The target is a phage tail assembly protein from Moraxellaceae, possibly a single domain of it: MSNQNQNTANPTHLVAEQLNTHTMIVLKFPIKNGLGETVSELKMRRAKVGDLRTVGQMKNEMEQELALFACLTGLVPEDLDLLDTADYKQIQDTFRKFSE

The starting design is an 80-residue minibinder: SARAAFIEENKAATRRYYSRLSRRKKERLKRIYAALKPGASSEEDQFALYFYLRLMARLLLDSDEDDGEAGDDDVLDLDD

In silico complex, binder last:
């Protein structure tokens, strides 16, 4: 985890500021990431054009989608493979709602 | 080029998904395209645009959100 917002004052205030810039997704079925850490929630940011250019080089739609969502949530694609399908659907729904 | 081929494949897939969308979902995809098309002049920008449109069209099609109305029999106009 970056410490850019944890090195300052009131942690509750910093958490609120983080939530205002990301969408929080609470996992129904937590996973363990590649570092062995338990992940029970994801912070998903909005996509930028540069993200789309980067992941568009993958060879098929599924790999492109996984790479994009990994980029937006801070996970690696292999960690996304561990998600329950209901939790993966939450990510898909969140992405779709970004276009609103 | 491989990018040009992906662009055309993504356009075709987008048109196919679009044809199956409800009216509100069709309107949504058109608004997304209108918002992103400006500034998509390079092949890399177009790759990103049409990848995004294909993904969004598929996610809209699979979404349980529905306005209940069948869409018109129109074709999405993607600048070829």
């Amino acid at each position: 985890m970056s410490n850019q917002n944890q090195n300052t004052a009131n942690p509750t205030h910093l958490v609120a500021e983080q939530l205002n810039t990301h969408t929080m997704i609470v996992l129904k079925f937590p996973i363990k990431n590649g570092l062995g850490e338990t992940v029970s929630e994801l912070k998903m940011r909005r996509a930028k054009v540069g993200d789309l250019r980067t992941v568009g080089q993958m060879k098929n739609e599924m790999e492109q989608e996984l790479a994009l969502f990994a980029c937006l949530t801070g996970l690696v694609p292999e960690d996304l493979d561990l998600l329950d399908t209901a939790d993966y659907k939450q990510i898909q729904d969140t992405f779709r709602k970004f276009s609103e | 080029s491989a990018r040009a081929a992906f662009i055309e494949e993504n356009k075709a897939a987008t048109r196919r998904y679009y044809s199956r969308l409800s009216r509100r979902k069709k309107e949504r995809l058109k608004r997304i395209y209108a918002a992103l098309k400006p500034g998509a002049s390079s092949e890399e920008d177009q790759f990103a645009l049409y990848f995004y449109l294909r993904l969004m069209a598929r996610l809209l099609l699979d979404s349980d959100e529905d306005d209940g109305e069948a869409g018109d029999d129109d074709v999405l106009d993607l600048d070829d």

The site is almost entirely helical. It offers nonpolar side chains such as target L52, V55 and F95 among charged ones such as R53, E61 and R96. The binder lays its third helix along this surface, from D45 to L60, while its second helix reaches target S99 and E100 and a loop meets target R96. All structures and binding effects described here are computed rather than measured.

The first trial, A48V+L55F, is predicted to bind far more tightly than the start. Both positions lie on the binder's third helix. A48 touches only target L52, whereas valine also reaches V49 and R53. L55 rests against target E65 and F95, and phenylalanine adds L68 and F69. The binder also shifts, so that its Y17 hydrogen-bonds to target E61 and its F47 meets target Q57. The larger side chains probably fill the nonpolar surface better, although their contributions cannot be separated here. This variant becomes the parent, the design on which further changes are made.

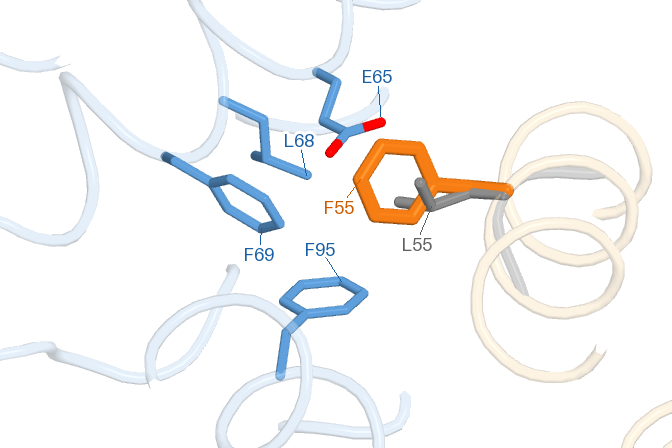
L55F beside target E65, L68, F69 and F95, with the old binder laid onto the new pose, the old side chain gray, the new one orange and target residues blue. In every panel, a dashed line is a polar contact in that particular model; the discussion ignores those that don't recur across predictions.

With A13L, predicted binding is weaker than the parent's. Alanine on the first helix only grazes target E61, and leucine does no more. The binder shifts, bringing its F6 against target G56 while its Y17 loses its packing against E61, perhaps a poor exchange.

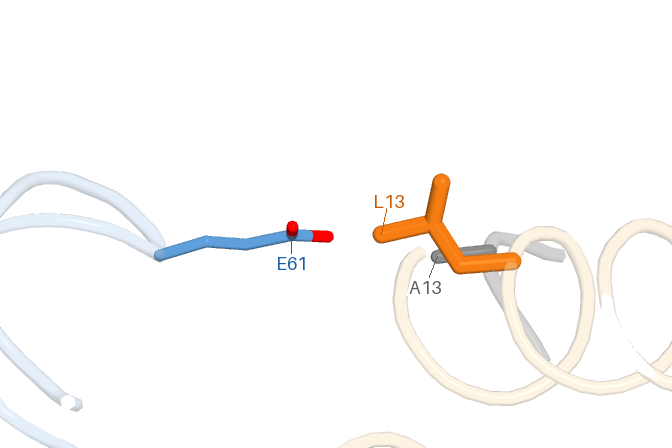
A13L shown with target E61.

F47I+F55L is predicted to bind far more weakly. In the parent, F47 lies across target R53, G56 and Q57, and F55 sits against the cluster of L68, F69 and F95. With both rings replaced by smaller aliphatic groups, the binder has no reliable placement. Lost aromatic packing is a plausible cause, but either change could be responsible.

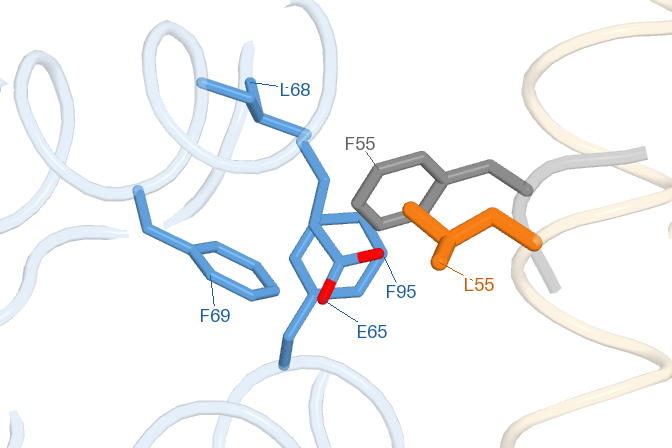
F55L shown with target E65, L68, F69 and F95.

For I32P+F47Q, the prediction is much weaker binding, with no dependable bound structure. I32, on the second helix, normally touches target S99, and proline may distort that helix. Glutamine at 47 puts a flexible polar group where a flat ring covered target G56. The pairing leaves their separate costs unknown.

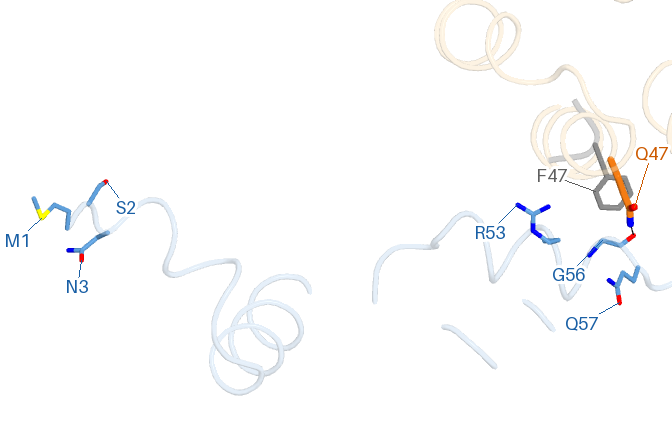
F47Q shown with target residues including R53, G56 and Q57.

R3M is predicted to bind more tightly. R3, on the first helix, only brushes target R53 and Q57, and methionine makes no consistent contact. Binder E44 also loses a salt bridge to target R53, so the contacts do not explain the gain, though removing a positive charge near R53 may help. The parent now carries R3M+A48V+L55F.

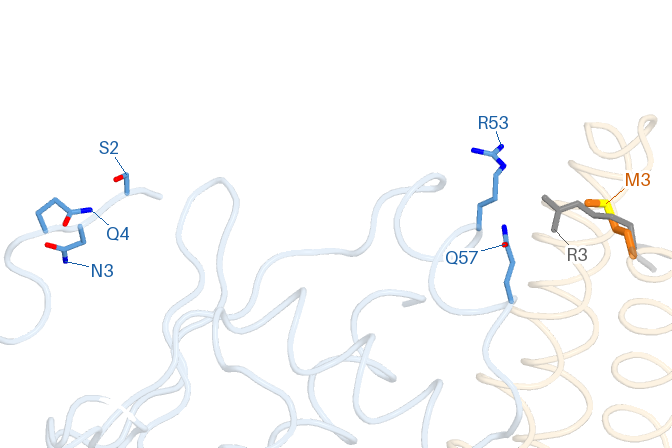
R3M shown with target S2, N3, Q4, R53 and Q57.

Against this new parent, R54M+F55M is expected to bind far more weakly. Binder R54 forms a salt bridge with target E61 and a hydrogen bond with Q64, and methionine can replace neither. At 55, methionine stays nonpolar but lacks the broad face of the ring. Either loss could explain why no trustworthy complex emerges.

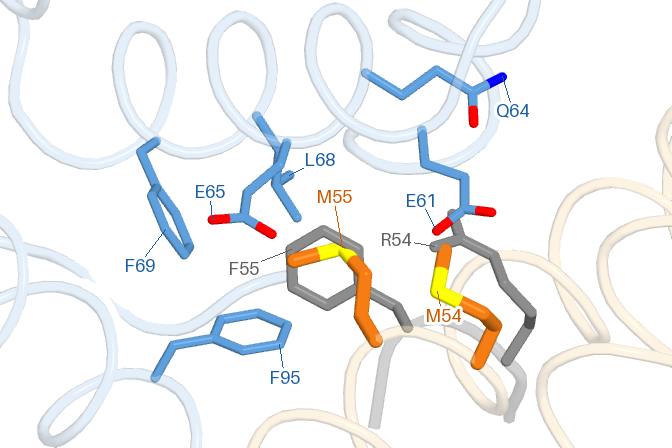
R54M+F55M shown with target E61, Q64, E65, L68, F69 and F95.

A13R weakens predicted binding sharply. Where alanine scarcely reaches target E61, arginine forms a salt bridge with it, while binder F47 loses contact with target Q57. These contacts hardly account for so large a drop. Since leucine also does worse here, position 13 may simply favor a small side chain.

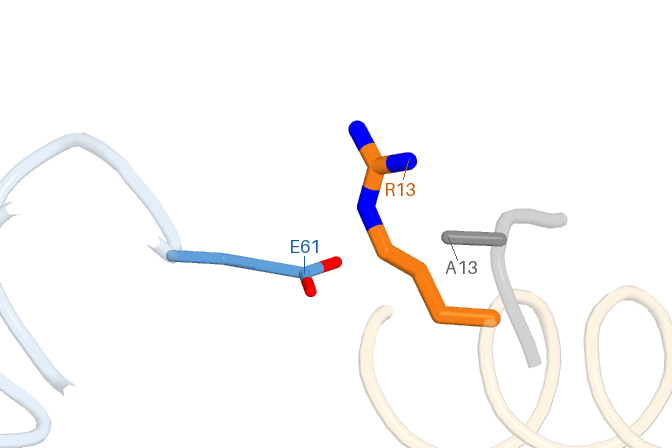
A13R shown with target E61.

The loop change S63D is predicted to bind much more weakly. Serine rests against target R96. Aspartate keeps that contact and adds a salt bridge, but also comes close to the negative charge of target D93. Elsewhere, binder F6 gains contact with target G56 and binder R58 pairs with target E65, while Y17 loses its packing against target E61. Repulsion from D93, or the rearrangement, may outweigh the new pairs.

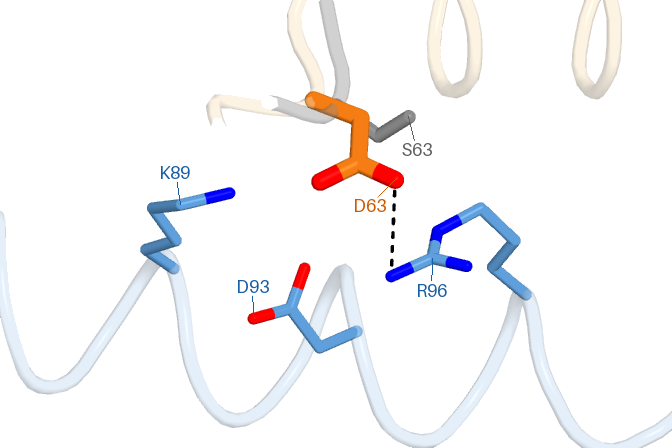
S63D shown with target K89, D93 and R96.

F55N leads to far weaker computed binding, and the binder's position becomes uncertain. A small polar amide is probably a poor partner for target L68, F69 and F95, which the ring contacts in the parent. Because the change is made alone, it shows that position 55 matters in its own right.

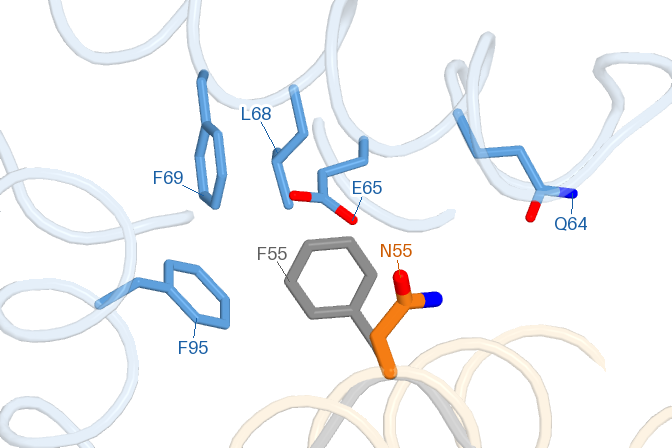
F55N laid onto the parent's pose, with target Q64, E65, L68, F69 and F95.

F55G+L59F is predicted to bind far more weakly, and yields no well-defined complex. Glycine removes the side chain at 55 and may loosen the third helix. L59, a turn further along, fits against target Q92, F95 and R96. A ring there does not rescue the design, though its own effect is unknown.

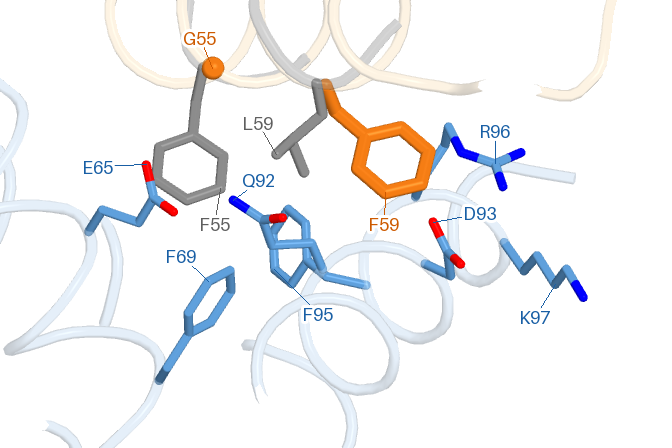
F55G+L59F laid onto the parent's pose, with target residues including E65, F69, Q92, F95 and R96.

With L59H, modelled binding is again much weaker, and the new contacts cannot be read reliably. Leucine probably suits target F95 and the aliphatic parts of Q92 and R96, where histidine is both more polar and differently shaped.

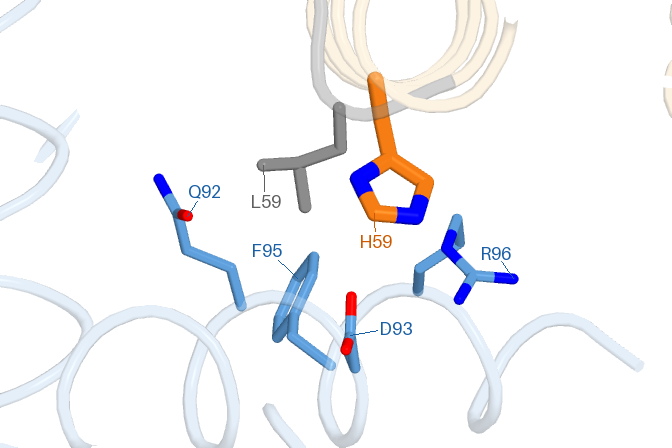
L59H laid onto the parent's pose, with target Q92, D93, F95 and R96.

F6R+R54M is expected to bind far more weakly. On the first helix, F6 leans on target Q57, and arginine instead hydrogen-bonds to the backbone of G56, Q57 and M58. Methionine at 54 still touches target E61 but loses the salt bridge and the hydrogen bond to Q64. Binder E44 and R58 gain salt bridges to target R53 and E65, respectively. The added polar contacts may not make up for those of R54, although F6R could carry a cost too.

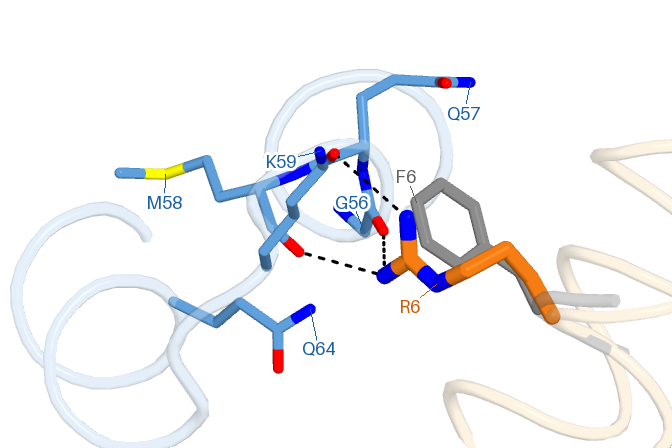
F6R shown with target G56, Q57, M58, K59 and Q64.

For F47N+R54L, predicted binding falls steeply and no reliable arrangement remains. Asparagine offers much less surface than the ring to target R53, G56 and Q57, and leucine cannot make arginine's polar contacts with E61 and Q64. The loss may come from either change or both.

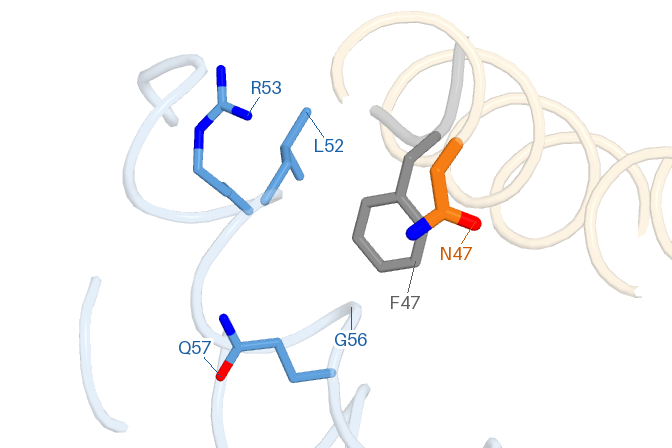
F47N shown with target L52, R53, G56 and Q57.

F51Q is predicted to bind far more weakly. F51 sits in the middle of the third helix's binding face, against target L52, V55, G56 and Q64. With glutamine the binder cannot be placed with confidence, which suggests that this largely nonpolar patch needs a hydrophobic partner.

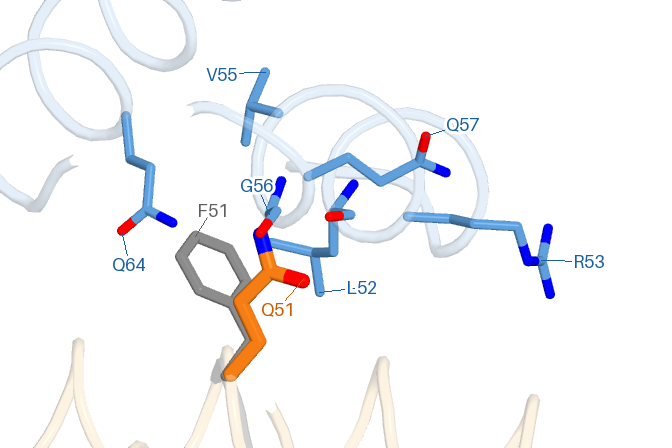
F51Q laid onto the parent's pose, with target L52, R53, V55, G56, Q57 and Q64.

F6I+F51D also gives much weaker predicted binding and an uncertain complex. Aspartate would bring a charge against target L52 and V55, while isoleucine replaces the ring that touches Q57. The F51Q result makes position 51 the likelier cause, without clearing F6I.

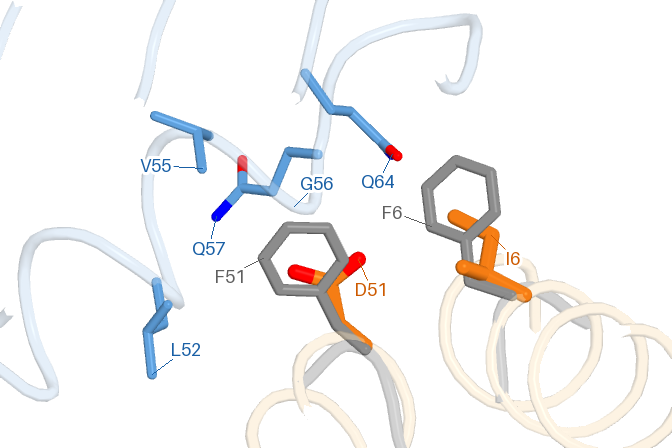
F6I+F51D laid onto the parent's pose, with target L52, V55, G56, Q57 and Q64.

R54K+D64V is predicted to bind far more weakly, with no convincing placement. Lysine keeps the positive charge but lacks arginine's reach and branched head, which may be needed to engage target E61 and Q64 together. Binder D64 only skims target K89, yet valine could alter the loop, so the loss cannot be assigned to lysine alone.

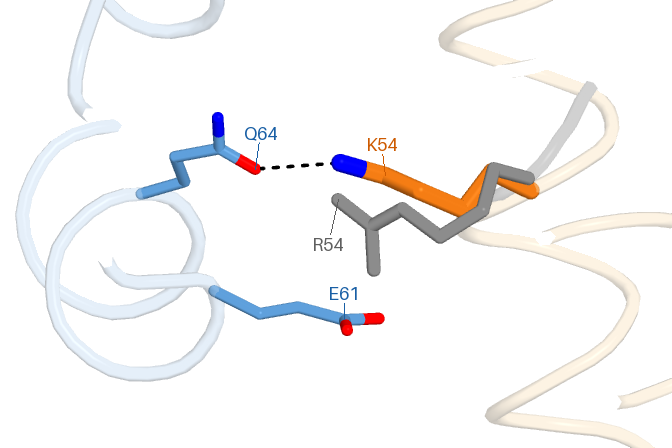
R54K shown with target E61 and Q64.

The best design of the series is R3M+A48V+L55F, which has a confidently modelled interface and is predicted to bind far more tightly than the start: SAMAAFIEENKAATRRYYSRLSRRKKERLKRIYAALKPGASSEEDQFVLYFYLRFMARLLLDSDEDDGEAGDDDVLDLDD

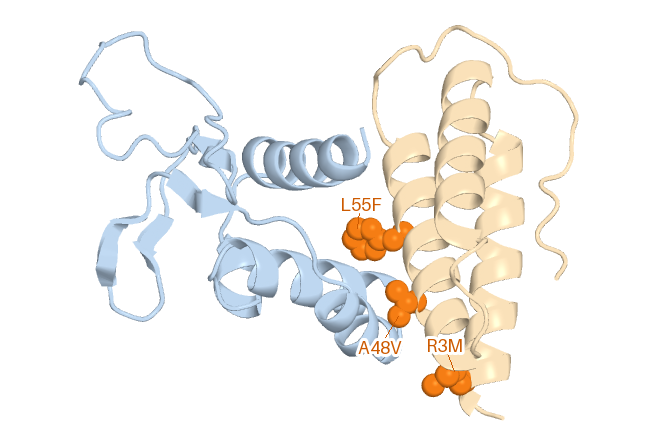
The whole final complex, with the target pale blue, the binder pale orange and the side chains that differ from the start as orange spheres.

The predictions favor a binder whose third helix presents a broad hydrophobic face. Single changes support phenylalanine at 51 against target L52 and V55, phenylalanine at 55 against target L68, F69 and F95, and leucine at 59 beside target F95. Paired changes suggest, less directly, a ring at 47, valine at 48, and arginine at 54 to engage target E61 and Q64. Binder Y52 and M56 extend the packing, while Y17, R28 and E65 supply polar contacts, though none of these is varied. At the edge, the predictions prefer methionine to arginine at 3, alanine to leucine or arginine at 13, and serine to aspartate at 63. They argue against making the hydrophobic face smaller or more polar, and against adding a peripheral charge merely because it can form a salt bridge.